Q: The target is a DUF559 domain-containing protein from unclassified Elusimicrobiota: MKEQEIQTYLDKRLKETAEWINNAVRSRFLALSQACDQSSPVERILLAEMLIGLPEEVAIIPQKDITGMGFPCIVDFLLVLPHTKKSVIVECDGERHQKDPRTIKDDKKRDRRLLLSGIPVLRFTTDEILYHAADVIHELRKARDLFDR
The starting design is a 92-residue minibinder: MDKDLVQAKLTGRGAMGLEKMAQSLKDKDKYFKLVEKVIIIALQEDFEKALELMKKVYDELKAKIDPNDEEAQEGLKKAEEAIKTVEEALAQ

The predicted pose of the binder on its target:
Amino acid sequence: MKEQEIQTYLDKRLKETAEWINNAVRSRFLALSQACDQSSPVERILLAEMLIGLPEEVAIIPQKDITGMGFPCIVDFLLVLPHTKKSVIVECDGERHQKDPRTIKDDKKRDRRLLLSGIPVLRFTTDEILYHAADVIHELRKARDLFDR
Amino acid sequence: MDKDLVQAKLTGRGAMGLEKMAQSLKDKDKYFKLVEKVIIIALQEDFEKALELMKKVYDELKAKIDPNDEEAQEGLKKAEEAIKTVEEALAQ
């Protein structure tokens, strides 16, 4: 998807929901989107959807280096849950992993180790984010309900 | 120091608190841009600099907001709590 098409989609999305979004969501989107992987426009789309669709108390940190958690990697998003302070990792699957010589096997092993450390990983495809965003947000809300209790 | 908690407070609850404080002000766009800077600095993990700017913005907004504006007062509480949490974490 071209950068112009992504920007056009984001502008339309923001306009359609402007009456329900205060200026603060737009301002945070502009700041946080600069930290997203600029080679992956779908990450900025997911960021926008999460800022609109998740409770404001859920912190969203793009391109988080999780070396401090014992895993030397950068994840697409780290969500920090407001009540338990637990983290949820969210990944835009398929674009970056298919091009990296690291294998799907390495991703599955890392996800398993993260889960055993109390940090779930939710992966969504480009298609899910672009065409089924409501389902993506619904699943993220379920993850919040499960891990923030 | 819990760096993830500090970063979460600066980029989330604290920033949202400041934005809520500013929402009804005529010059709100000035403050929205300052909050963007706080978030960017916090993402760069310069937590002391991000906190310093957040406190400066908080102090300016606190002096401007209407005590009867419930949404702005909620923002004040969120920003104040986040600042205190970050200060305590950085002191450790």
Where do they meet?

A: Every structure and binding outcome here is computed rather than measured. Binder helix 1 runs past target Glu56, Ile61, Lys64, Val80 and Lys85. Binder helix 2 lies against a target helix bearing Asn23, Ser27, Arg28, Ala31 and Leu32.

Q: Each round mutates the working design, the best binder so far. Any binding benefit from Glu19Asp with Glu45Lys?

A: None. The pair is a predicted liability and is dropped. Glu19 in helix 1 grazes target Ala24, Ser27 and Arg28, while loop residue Glu45 grazes target Lys64. The variant cannot be placed reliably, so its contacts offer no explanation.

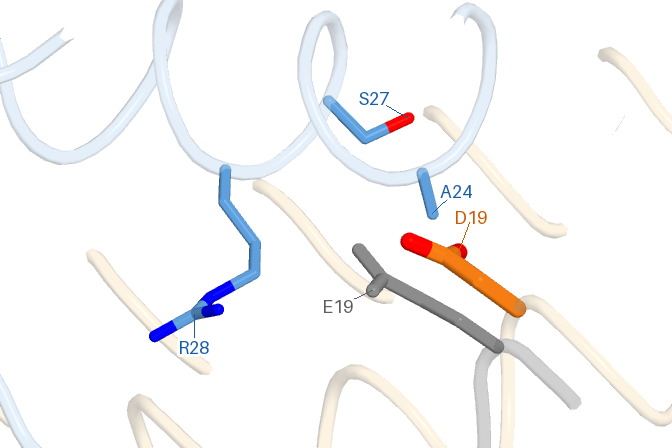
Glu19Asp near target Ala24, Ser27 and Arg28, with the old side chain gray, the new one orange and target residues blue. Only one of the repeated predictions is pictured each time, with dashes for its possible hydrogen bonds; the text goes by what most predictions agree on, which may be fewer bonds.

Q: Can I order Leu43Arg without worrying about losing binding?

A: No, predicted binding drops sharply. Leu43 in helix 2 rests against target Leu32, and with arginine no dependable complex emerges. A long, charged side chain probably suits this hydrophobic spot poorly.

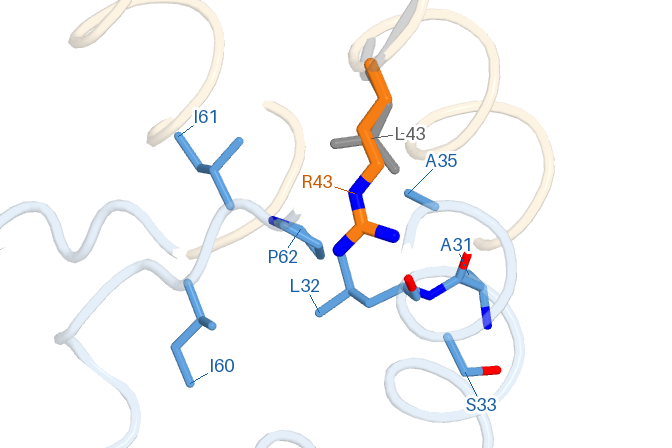
Leu43Arg, laid onto the earlier design's pose, near target Ala31, Leu32, Ile61 and Pro62.

Q: Is binding better after Ala8Leu with Glu45Asp, or not?

A: Not. It's predicted to be far worse, with an uncertain binding mode. Ala8 in helix 1 sits against target Val80, where leucine may not fit, though shortening binder residue 45 could also matter.

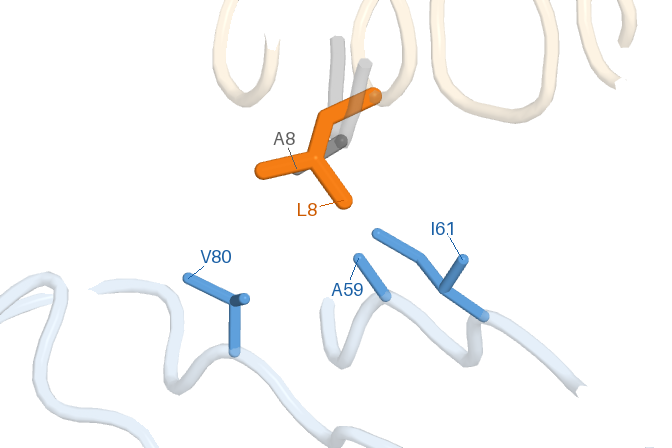
Ala8Leu beside target Ala59, Ile61 and Val80.

Q: How do Lys28Glu and Leu43Trp alter the interaction?

A: The modelled interaction is greatly diminished, and the binder's placement becomes unclear. Lys28 in helix 2 only brushes target Asn23, so tryptophan's bulk beside target Leu32 is the likelier cause, although neither mutation is isolated.

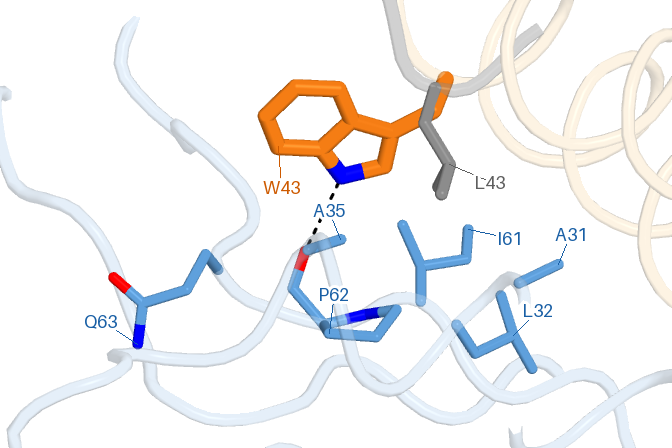
Leu43Trp among target Leu32, Ala35, Ile61 and Pro62.

Q: Is Phe32Ile with Leu43Phe better, worse or the same as the working design?

A: Far worse in the prediction, with no trustworthy arrangement. Both alter helix 2 packing, Phe32 against target Asn23 and Leu43 against target Leu32. Staying hydrophobic is apparently not enough, and shape may matter too.

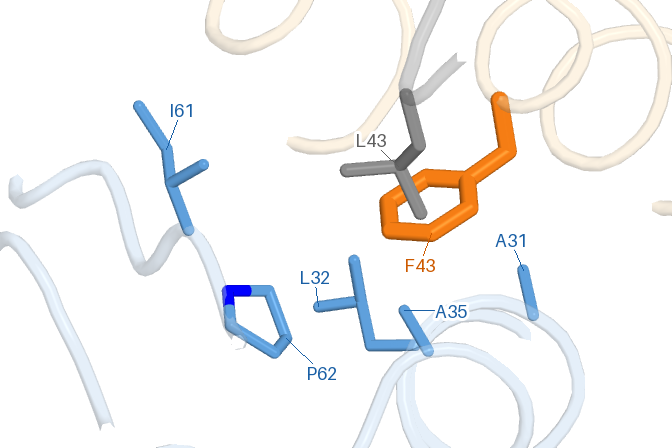
Leu43Phe among target Ala31, Leu32, Ala35 and Pro62.

Q: Any binding benefit from Glu19Lys alone?

A: None. It's a predicted liability, so the starting sequence remains the working design. Lysine may be repelled by nearby target Arg28, but there is no reliable structure to check that against.

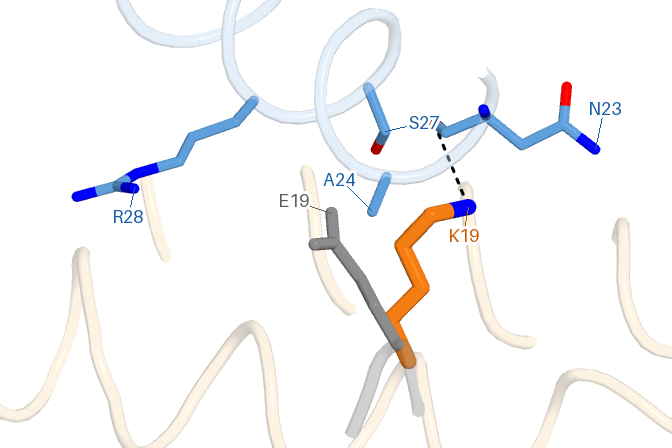
Glu19Lys near target Ala24, Ser27 and Arg28.

Q: Can I order Asp4Asn without losing binding?

A: Yes, binding is expected to improve, and Asn4 joins the working design. This helix 1 position trades a salt bridge with target Lys64 for a hydrogen bond to it. A neutral partner seems sufficient, though the contacts don't explain why it does better.

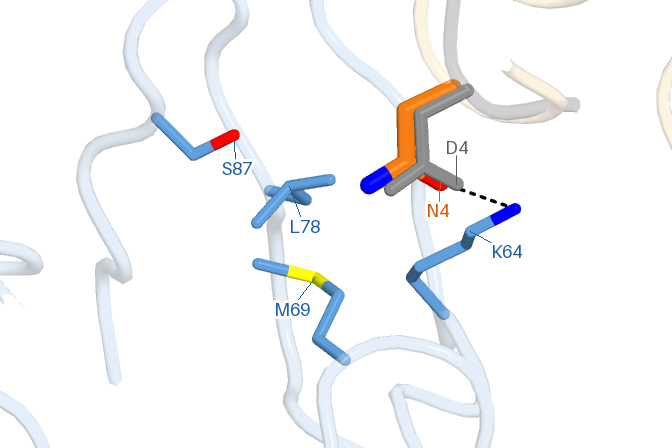
Asp4Asn beside target Lys64, Met69 and Leu78.

Q: Is binding better after Gly12Ser with Gln23Asn, or not?

A: Better, as modelled, and both are kept. Neither original helix 1 residue holds a steady contact. Ser12 now hydrogen-bonds to the backbone of target Glu56 and fits against target Ala59, while binder Asn23 brushes the target's own Asn23. Serine's new contacts are a plausible reason, but the gain belongs to the pair.

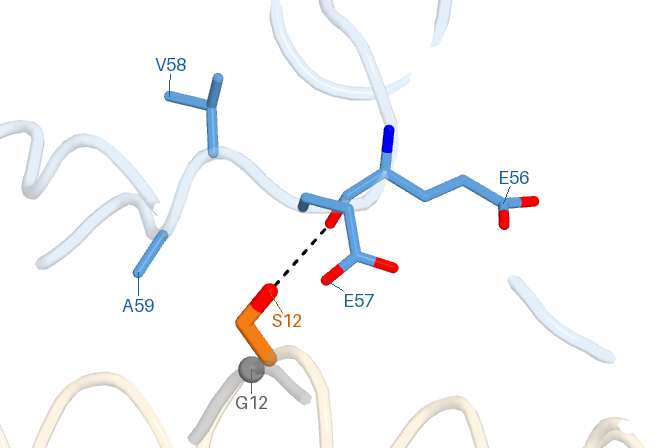
Gly12Ser beside target Glu56, Glu57, Val58 and Ala59.

Q: How do Thr11Ser and Asp29Leu alter the interaction?

A: The predicted interaction is greatly diminished, so neither stays. Thr11 in helix 1 grazes target Arg28 and Ile61, whereas serine makes no lasting contact. Nor does either residue at position 29 in helix 2. The damage may be indirect: although binder Asn4 gains target Leu78, Ser12 loses its hydrogen bond and binder Arg13 loses a salt bridge with target Glu57.

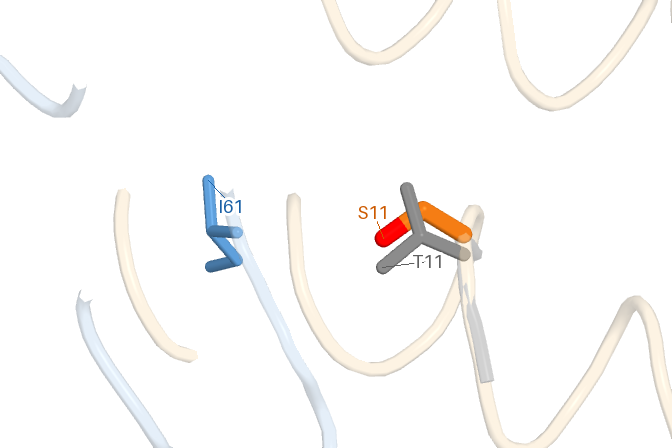
Thr11Ser beside target Ile61.

Q: Is Asn23Ser better, worse or the same as the working design?

A: About the same, by prediction. Serine gives up a faint touch on target Asn23, which apparently contributes little in this design. The binder keeps asparagine.

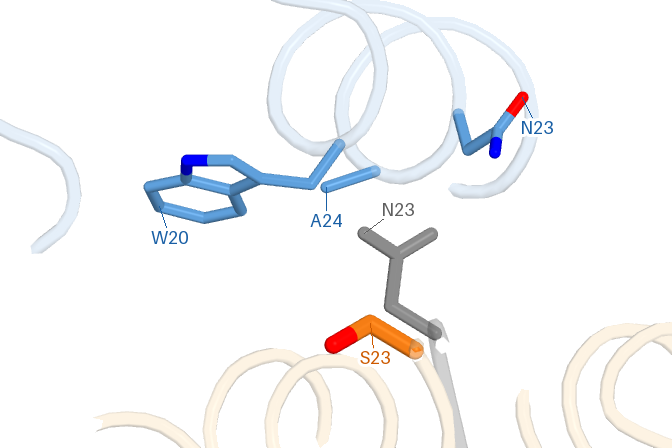
Asn23Ser near target Trp20, Asn23 and Ala24.

Q: Any binding benefit from Arg13Phe with Glu19Lys?

A: None. Predicted binding falls, and both are dropped. In the working design, these helix 1 residues form salt bridges, Arg13 with target Glu57 and Glu19 with target Arg28. Phe13 merely leans on Glu57, while Lys19 hydrogen-bonds to target Ser27 and the backbone of target Asn23 and Ala24. That seems too little to repay losing both bridges and binder Ser12's hydrogen bond.

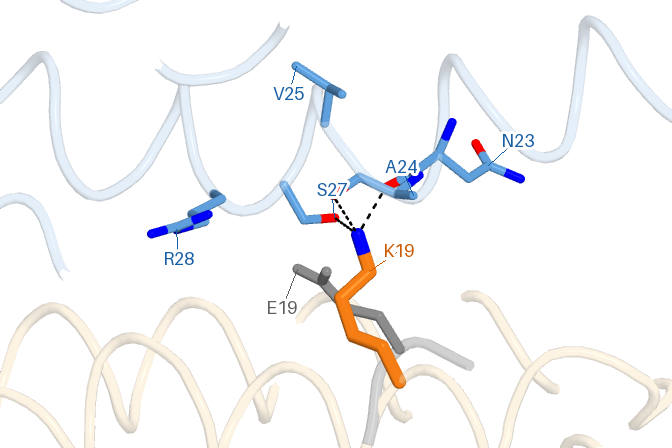
Glu19Lys beside target Asn23, Ala24, Ser27 and Arg28.

Q: Can I order Arg13His with Ile39Phe without losing binding?

A: No, expect a large drop. His13 scarcely reaches target Glu57, and binder Ser12 again loses its hydrogen bond. Ile39 in helix 2 nestles against target Arg28, Ala31 and Leu32, whereas phenylalanine exchanges Leu32 for target Ser27. Either the lost polar contacts or poorer hydrophobic packing could be responsible.

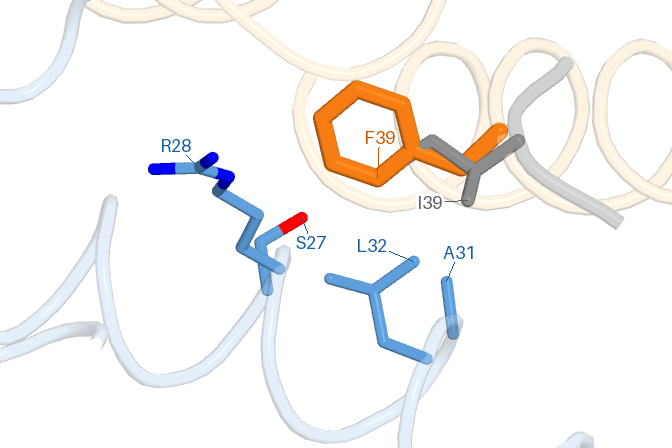
Ile39Phe against target Ser27, Arg28, Ala31 and Leu32.

Q: Is binding better after Gln7Glu with Glu19Gln, or not?

A: Not. It's computed to be worse, and the working design stands. Position 7 in helix 1 stays against target Ile61 and turns its hydrogen bond with target Lys64 into a salt bridge. Gln19 gives up target Ala24 and Arg28 to hydrogen-bond with target Ser27, which loses its backbone hydrogen bond with binder Phe32. The losses appear to outweigh the new bridge.

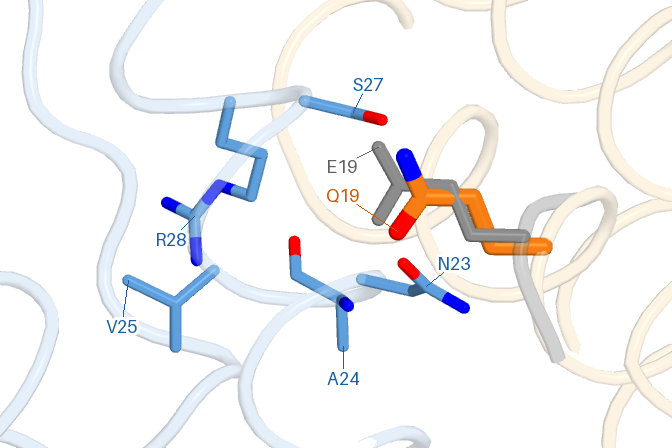
Glu19Gln beside target Ala24, Ser27 and Arg28.

Q: How do Lys20Arg and Glu36Gln alter the interaction?

A: The modelled interaction is enhanced, and both carry forward. Arg20 in helix 1 keeps the salt bridge with target Glu56 and adds packing against target Trp20, which binder Glu19 now also meets. Gln36 in helix 2 leaves target Leu30 but stays against target Ser27 and Ala31, gaining a hydrogen bond to Ser27. Arginine's flat head or glutamine's ability to donate a hydrogen bond could each help.

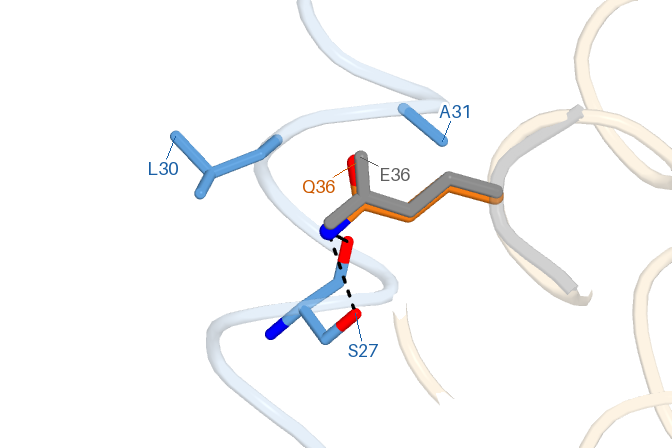
Glu36Gln beside target Ser27, Leu30 and Ala31.

Q: Is Ser12Tyr with Gln36Leu better, worse or the same as the working design?

A: Far worse, as predicted, with no credible placement, so both are discarded. Tyrosine may be too large for serine's niche by target Glu56 and Ala59, and a leucine side chain cannot hydrogen-bond to target Ser27. This round doesn't separate the two.

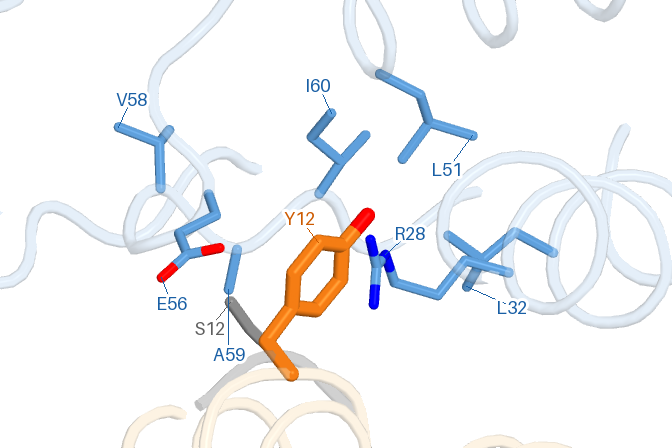
Ser12Tyr among target Arg28, Leu32, Glu56 and Ala59.

Q: Any binding benefit from Met16Asn with Glu19Leu?

A: Yes, a predicted benefit, and both are kept. In helix 1, Asn16 retains methionine's contact with target Glu56, adds a hydrogen bond to its backbone and lies against target Arg28. Leu19 gives up target Trp20 and the Arg28 salt bridge to settle on target Ala24 and Ser27. Binder Asn23 now hydrogen-bonds to target Asn23, while binder Gln36 trades its hydrogen bond for packing with target Leu30. Position 19 evidently needs no negative charge, at least alongside Asn16.

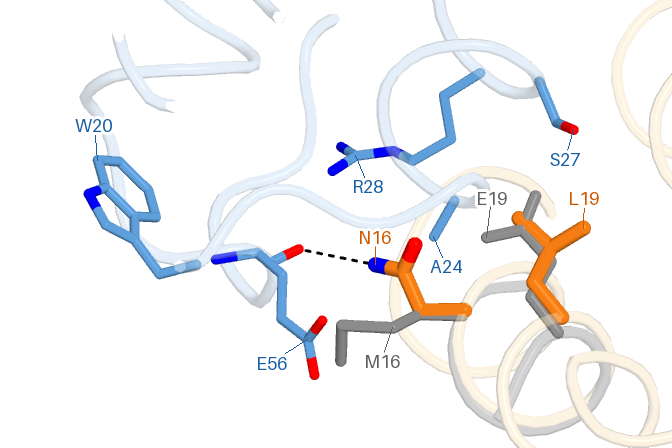
Glu19Leu and Met16Asn with target Trp20, Ala24, Ser27, Arg28 and Glu56.

Q: Which design is best overall?

A: The one carrying Asp4Asn, Gly12Ser, Met16Asn, Glu19Leu, Lys20Arg, Gln23Asn and Glu36Gln. Its interface is modelled confidently, and it is predicted to bind far better than the start: MDKNLVQAKLTSRGANGLLRMANSLKDKDKYFKLVQKVIIIALQEDFEKALELMKKVYDELKAKIDPNDEEAQEGLKKAEEAIKTVEEALAQ

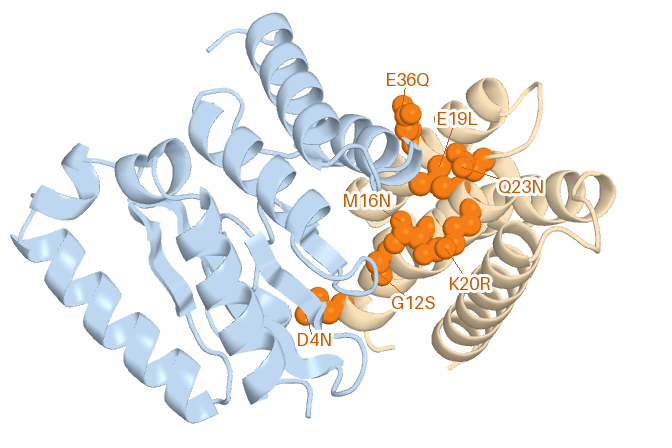
The whole final complex, with the target pale blue, the binder pale orange and side chains that differ from the start as orange spheres.

Q: What does this target want from a binder?

A: The predictions favor aliphatic side chains against the target helix: Leu43 on target Leu32, Ile39 on target Arg28, Ala31 and Leu32, and Leu19 on target Ala24 when paired with Asn16. Binder Phe32 and Gln36 extend that surface. Facing the target strands, they favor small residues, Ala8 by target Val80 and Ser12 by target Ala59.

They also favor neutral amides as hydrogen-bond partners: Asn4 and Gln7 for target Lys64, Asn16 for the target Glu56 backbone, and Asn23 for target Asn23. Positive Arg13, Arg20 and Lys78 on the binder meet the target's acidic Glu56 and Glu57, while binder Glu45 pairs with target Lys64.

The clearest things to avoid in the binder are arginine at 43 and lysine at 19, each unfavorable alone. Leucine at 8, aromatic rings at 12, 13, 39 or 43, and Thr11Ser with Asp29Leu also fare poorly in the predictions, but those mutations come in pairs, so individual blame is uncertain.